The target was a DUF6385 domain-containing protein from Paenibacillus, possibly a single domain of it: MSERRKQCSKGKEESLPPRCGRNGSTKKRKRQPSCIKPQPAAHKGVFSERKFLNIVTTDEFIALPSQDASTKSVYSYAIVNDGEEPAVVKLEIGPNGIDYATDMEGVVENESMGIVVPSRFLRYTRVAVKSGRPGKPTVLCIYFQAQNMK

The starting design was a 94-residue minibinder: QKKKLDDDDKFYFKQLLQTVKELKAALAKKKISAKDFQKLFKKILKSFAKNGGGFDFTPLFKKVLEPVFKGDKKYKPLEKVLEEFVEFLEELLQ

The two are predicted to dock like this:
């Protein structure tokens, strides 16, 4: 079978992951190439991201799933507060994924963004969030963005 | 509904569980109006539906929310439904 073939000839058409929120596309017939492709000039995999969108806060801290930072050269959390009330954000780090200590805690005001980066390295990191004022929830979008080690 | 939850889904279910507990307590203490409860609860259910759990509980609660929106002052059925929902979520997270 001549698989070097062009059926997998998508030298251009890169994987366009339709990721993110919601997708309303009803009729898209985009062929996805899946065979041997020309090596892309940019090797993906250096950047990684986890998103937690439209989180409605509660009066108690609830931690997001932790991230294993052992393979990351650098990472940051961005916390976007889309609502009308403040939120409290706590960055926690830990050595084993079970025990955590607070590295920093701060307020993200309504309709603003907070950026948190740990001041110290430990293998596992997570963010916990709660409402800044009891009974007054807000809505957060939280992004973990990192560069992988090579 | 014995579905295995991954860690992301567990987070969203924990957020939903805590929210429902707080709303149930606020209703019991009459600290939240029916209008504010409906607005907040719909927002929470919509957020949950968008975030990869695959579950949308809004249709289940439509009948319960409608009387509250129209000012029906009978909160007992709502509190009981919320209590049962808490129990369901707690079981799912175990």
């Amino acid at each position: 079978m001549s698989e070097r073939r062009k059926q997998c000839s998508k030298g251009k058409e890169e994987s366009l992951p339709p990721r993110c929120g919601r997708n309303g596309s009803t009729k898209k017939r985009k062929r996805q190439p899946s065979c041997i492709k020309p090596q892309p000039a940019a090797h993906k995999g250096v950047f990684s991201e986890r998103k937690f969108l439209n989180i409605v806060t509660t009066d108690e801290f609830i931690a997001l799933p932790s991230q294993d930072a052992s393979t990351k050269s650098v990472y940051s959390y961005a916390i976007v507060n889309d609502g009308e009330e403040p939120a409290v954000v706590k960055l926690e780090i830990g050595p084993n994924g079970i025990d955590y200590a607070t590295d920093m805690e701060g307020v993200v005001e309504n309709e603003s963004m907070g950026i948190v980066v740990p001041s110290r390295f430990l293998r596992y990191t997570r963010v916990a969030v709660k409402s800044g004022r009891p009974g007054k929830p807000t809505v957060l979008c939280i992004y973990f963005q990192a560069q992988n080690m090579k | 509904q014995k579905k295995k939850l991954d860690d992301d889904d567990k987070f969203y279910f924990k957020q939903l569980l805590q929210t429902v507990k707080e709303l149930k307590a606020a209703l019991a203490k009459k600290k939240i109006s029916a209008k504010d409860f409906q607005k907040l609860f719909k927002k929470i259910l919509k957020s949950f539906a968008k975030n990869g759990g695959g579950f949308d509980f809004t249709p289940l609660f439509k009948k319960v929310l409608e009387p509250v929106f129209k000012g029906d002052k009978k909160y007992k059925p709502l509190e009981k439904v919320l209590e049962e929902f808490v129990e369901f979520l707690e079981e799912l997270l175990q």

The site comprised target strand residues R50, F52 to V56 and V139, loop residues between T57 and P65, and P137 in another loop. On binder helix 1, F11 lay against a nonpolar patch formed by target I55, I62, A63, L64 and P65. Nearby, binder D8 formed a salt bridge with target R50, D8 and Y12 rested on target F52, and Y12 hydrogen-bonded to the backbone of target L53. Farther along the helix, Q15, Q18 and E22 faced the target loop from T58 to I62. Binder helix 2 met target L53, N54, V56 and P137. All structures and effects reported here came from computational modelling of the interface, not from measurement.

K50P, in binder helix 2, made predicted affinity fall sharply relative to the starting design. The lysine had only grazed target N54, yet the proline variant could not be placed reliably on the target. Proline lacks a backbone amide hydrogen, so a disturbed helix was a likelier cause than the loss of that marginal contact.

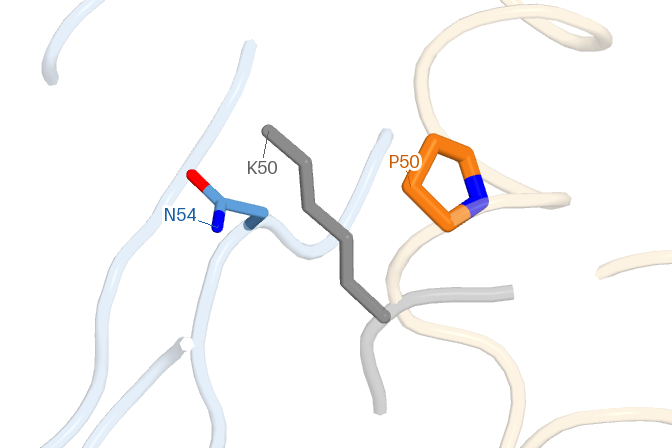
K50P beside target N54, with the variant laid onto the earlier pose, the old side chain in gray, the new one in orange and the target in blue. Only one of the repeated predictions is pictured each time, with dashes for its possible hydrogen bonds; some don't hold up in repeat predictions, and the text doesn't count them.

With K50R, the modelled interface deteriorated. Arginine kept the charge and the glancing contact with target N54, but binder D8 and Y12 left target F52, and Y12 lost its hydrogen bond to target L53. The local contacts did not explain these distant losses.

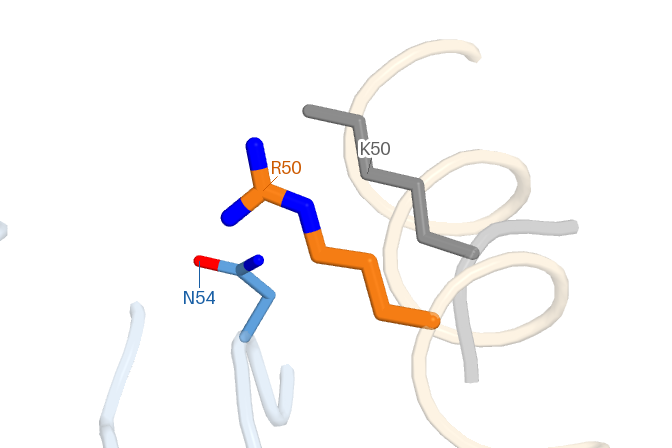
K50R beside target N54.

T19I, in helix 1, produced a large fall in predicted affinity. Threonine had just brushed target T58, whereas isoleucine pressed against both V56 and T58. However, binder D8 and Y12 again lost their contacts with target F52 and L53, suggesting that the larger branched side chain was accommodated at the expense of the helix's fit elsewhere.

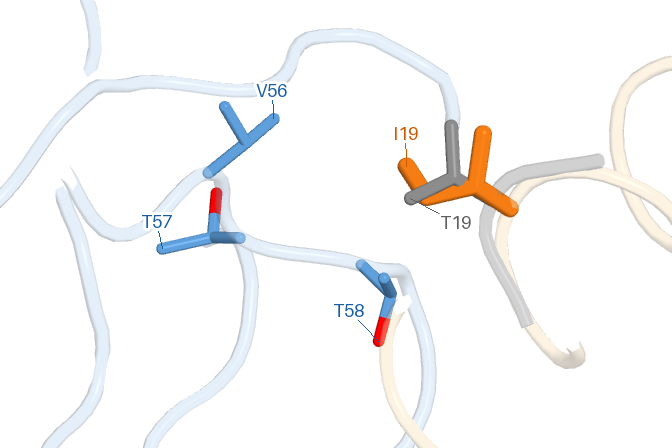
T19I with target V56, T57 and T58.

Predicted affinity fell steeply with Q18R. In helix 1, the glutamine had lain across target T58, E60 and I62, and the variant had no dependable bound arrangement. Any attraction between arginine and target E60 was apparently insufficient, perhaps because the longer side chain fitted poorly against the loop.

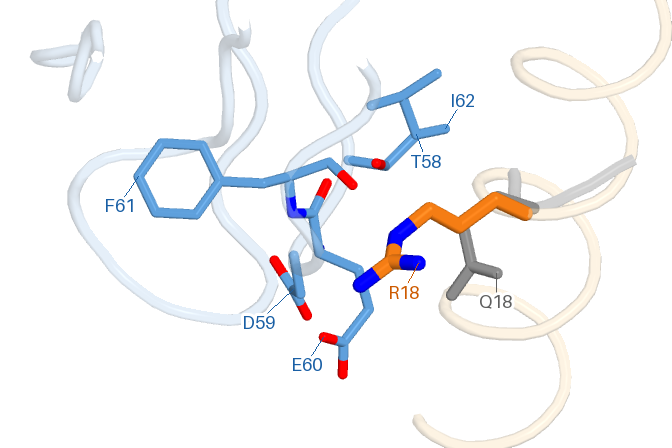
Q18R superimposed on the earlier pose, with target residues T58 to I62.

F11E caused the modelled interface to deteriorate severely. The phenylalanine ring had covered target I55 and I62 to P65, and without it the binder's position was uncertain. A carboxylate is costly to remove from water and probably found little compensation on this nonpolar patch.

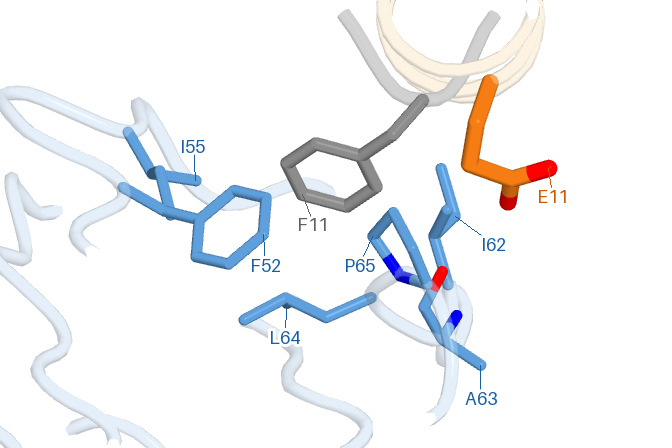
F11E laid onto the earlier pose, with target F52, I55 and I62 to P65.

With T19N, predicted affinity rose, and this variant became the best design so far. In place of threonine's faint contact with target T58, asparagine rested on target V56 and hydrogen-bonded to its backbone. Binder Y12 and Q15 also gained contact with target I55, although D7 left target P65, D8 left target F52 and Y12 lost its bond to target L53. Taken with the isoleucine result, this suggested that pairing with the target backbone mattered more here than added nonpolar contact.

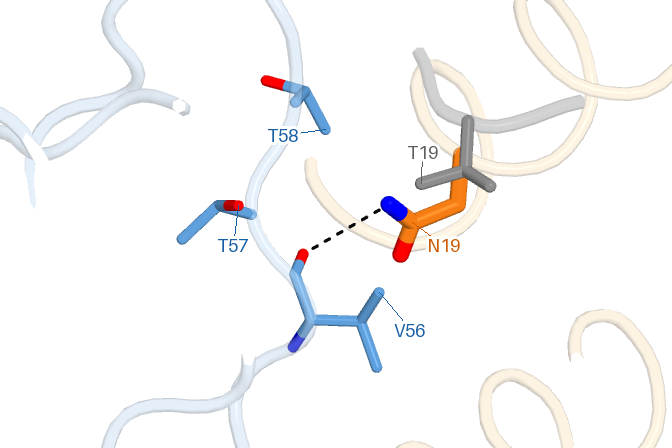
T19N with target V56, T57 and T58.

Adding Q18Y to the T19N design made predicted affinity fall markedly. Glutamine had touched target T58 and I62 in that design, and tyrosine kept both while also reaching E60. The contacts therefore did not explain the result, although tyrosine and arginine together suggested little tolerance for larger side chains at this position.

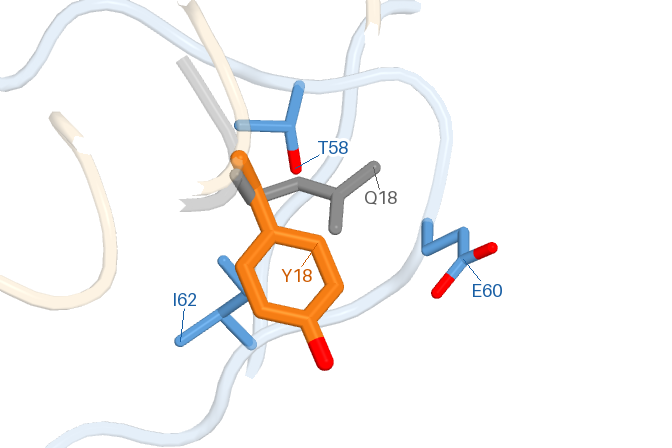
Q18Y with target T58, E60 and I62.

The modelled interface deteriorated greatly with F11V. In the best design so far, the ring had spanned target F52, I55 and I62 to P65, whereas the valine variant yielded no trustworthy complex. Nonpolar character alone seemed insufficient, presumably because valine was too short to cover the patch and is also less suited to a helix.

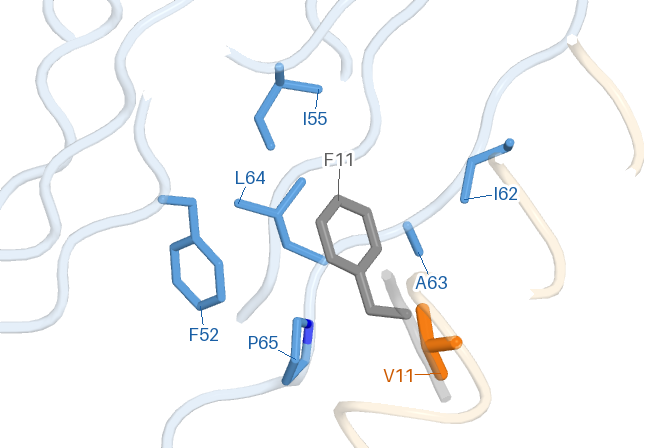
F11V overlaid on the earlier pose, with target F52, I55 and I62 to P65.

S47Q, in helix 2, left predicted affinity about the same and was not kept. Glutamine stayed against target N54 and extended to V56 and V139, but lacked serine's hydrogen bond to the N54 backbone. Binder D7, D8 and Y12 recovered the contacts lost with T19N, while Y12 left target I55 and binder I44 left target V56. These gains and losses may have cancelled out.

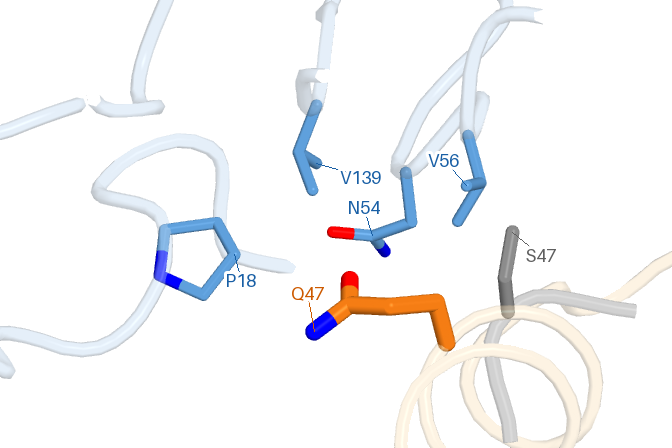
S47Q with target P18, N54, V56 and V139, with the old binder laid onto the new pose.

E22R, in helix 1, brought a steep fall in predicted affinity. Glutamate had contacted target T58 and D59 and hydrogen-bonded to the D59 backbone, despite the two negative charges lying close together. Arginine offered a complementary charge, but the variant could not be positioned with confidence. The backbone bond may have been worth more than relief of the repulsion.

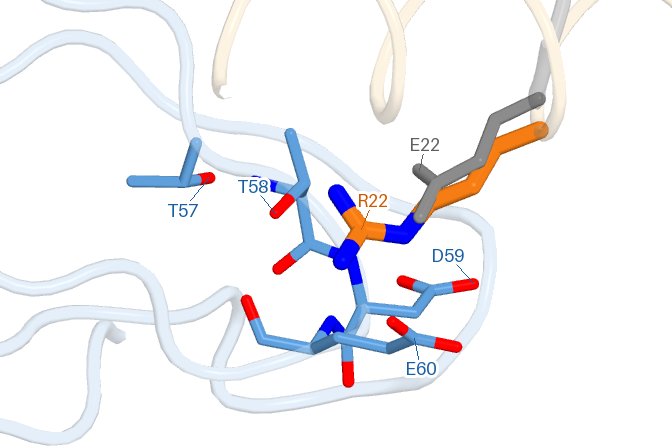
E22R laid onto the earlier pose, with target T57, T58, D59 and E60.

With S47A the modelled interface improved, and the mutation joined T19N in the best design so far. Alanine remained against target N54 without serine's hydrogen bond. Binder D7 and D8 regained target P65 and F52, respectively, while Y12 lost target I55. Since glutamine had also given up the bond without a net penalty, it appeared dispensable, and alanine's small size and strong helix preference may have supplied the advantage.

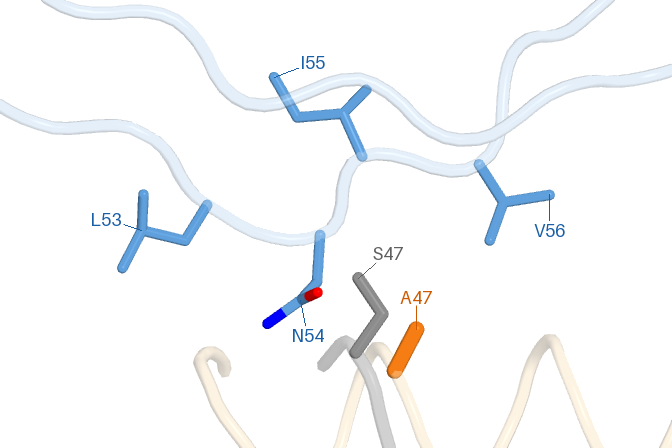
S47A with target L53, N54, I55 and V56.

E22H made predicted affinity fall far below that of the T19N/S47A design. No reliable placement emerged once the glutamate contacting target T58 and D59 was replaced. Histidine, like arginine, probably could not reproduce the carboxylate's hydrogen bond to the loop backbone.

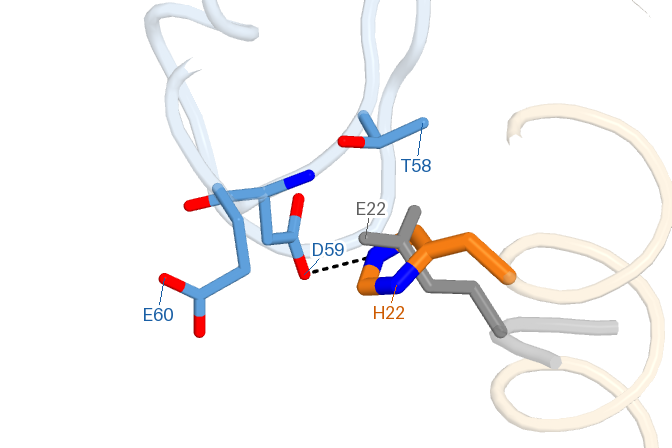
E22H with target T58, D59 and E60.

Predicted affinity held roughly steady with Q15V, which was not carried forward. Valine preserved glutamine's contacts from helix 1 to target I55 and I62, but not its hydrogen bond to the backbone of target V56. Binder N19 also lost a bond to the backbone of target T57 that had been present in the best design so far. Contact with the two isoleucines thus seemed to be this position's main contribution.

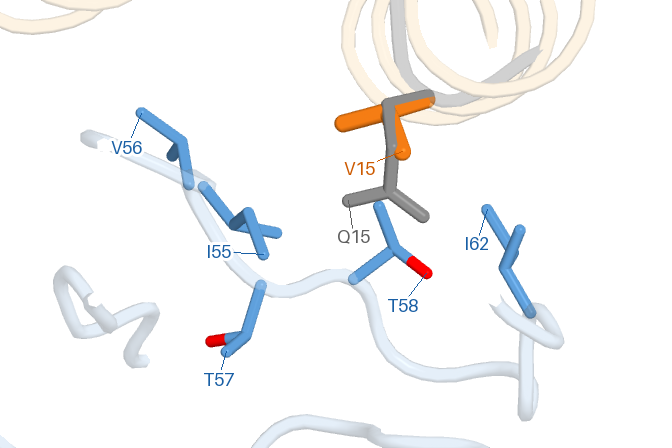
Q15V with target I55 to T58 and I62.

D7E, early in helix 1, left the modelled interface essentially unchanged, and aspartate was retained. Both acidic side chains rested on target P65, so the extra methylene group apparently mattered little at this edge of the site.

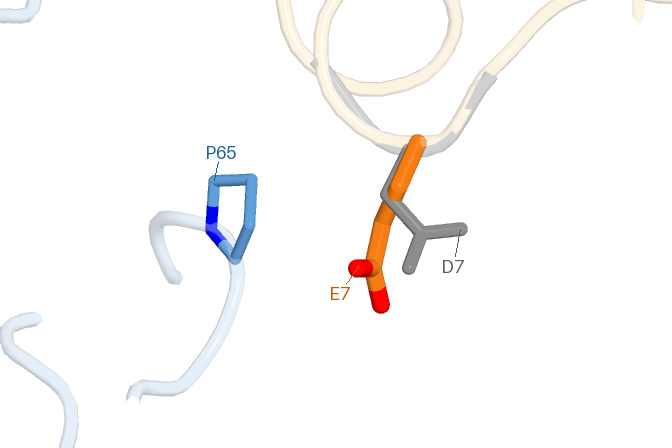
D7E beside target P65.

With F11R, predicted affinity fell heavily. Phenylalanine had lain over target I55 and I62 to P65, while the arginine variant had no well-defined position on the target. Arginine is long, but its charged tip was probably a poor match for this surface, so size alone did not appear to replace the ring.

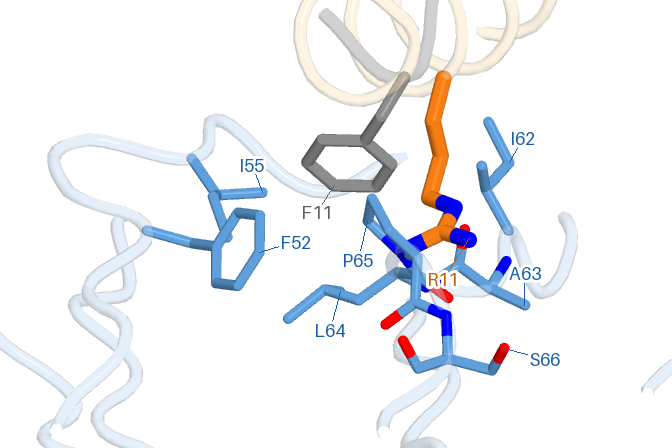
F11R superimposed on the earlier pose, with target F52, I55 and I62 to S66.

When E22R was introduced into the T19N/S47A design, the modelled interface again deteriorated sharply. The glutamate that bonded to the backbone of target D59 was gone, and the bound arrangement was uncertain. Alanine at binder position 47 evidently did not compensate.

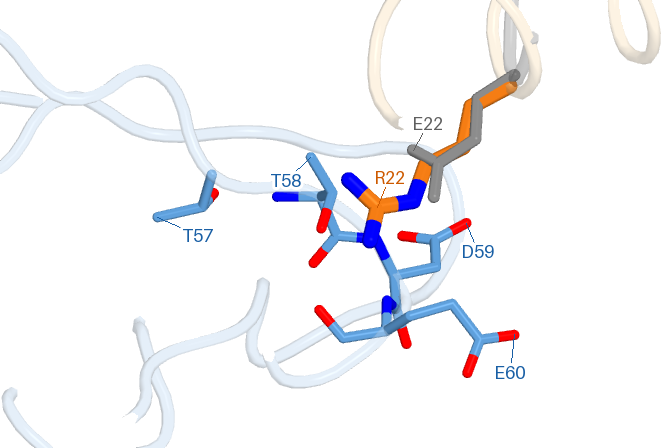
E22R overlaid on the earlier pose, with target residues T57 to E60.

The best design overall, T19N/S47A, had a confidently modelled interface and higher predicted affinity than the start: QKKKLDDDDKFYFKQLLQNVKELKAALAKKKISAKDFQKLFKKILKAFAKNGGGFDFTPLFKKVLEPVFKGDKKYKPLEKVLEEFVEFLEELLQ

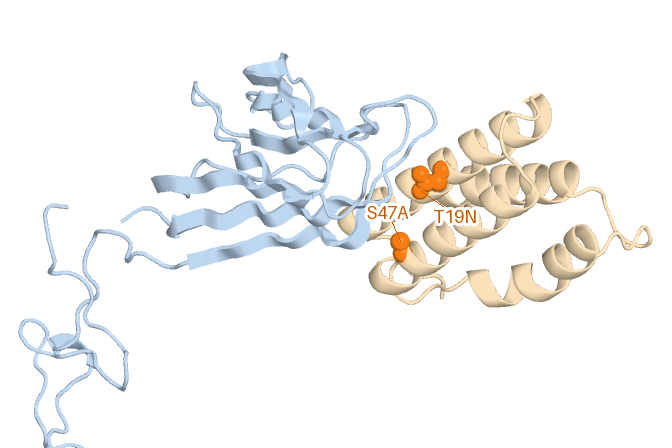
The final complex, with the target in pale blue, the binder in pale orange and the side chains changed by T19N/S47A as orange spheres.

For this target, the predictions favored a helix that combined nonpolar coverage with hydrogen bonds to exposed backbone. Binder position 11 was best served by a large aromatic side chain over target I55 and I62 to P65. Asparagine at 19 paired with the backbone of target V56 and T57, glutamate at 22 with that of target D59, and glutamine at 18 fitted against target T58 and I62. On helix 2, alanine was preferred at 47, opposite target N54, and lysine at 50. Binder positions 7 and 15 were more tolerant, accepting glutamate and valine, respectively. Binder D8, Y12, L40, I44 and N51 also contacted the target, but their preferences went untested.

The predictions disfavored charged or small residues at binder position 11, larger ones at 18, isoleucine at 19, and proline or, less strongly, arginine at 50. They also argued against exchanging binder E22 for arginine or histidine, even beside the acidic target D59, and against treating additional contacts alone as evidence of a better design.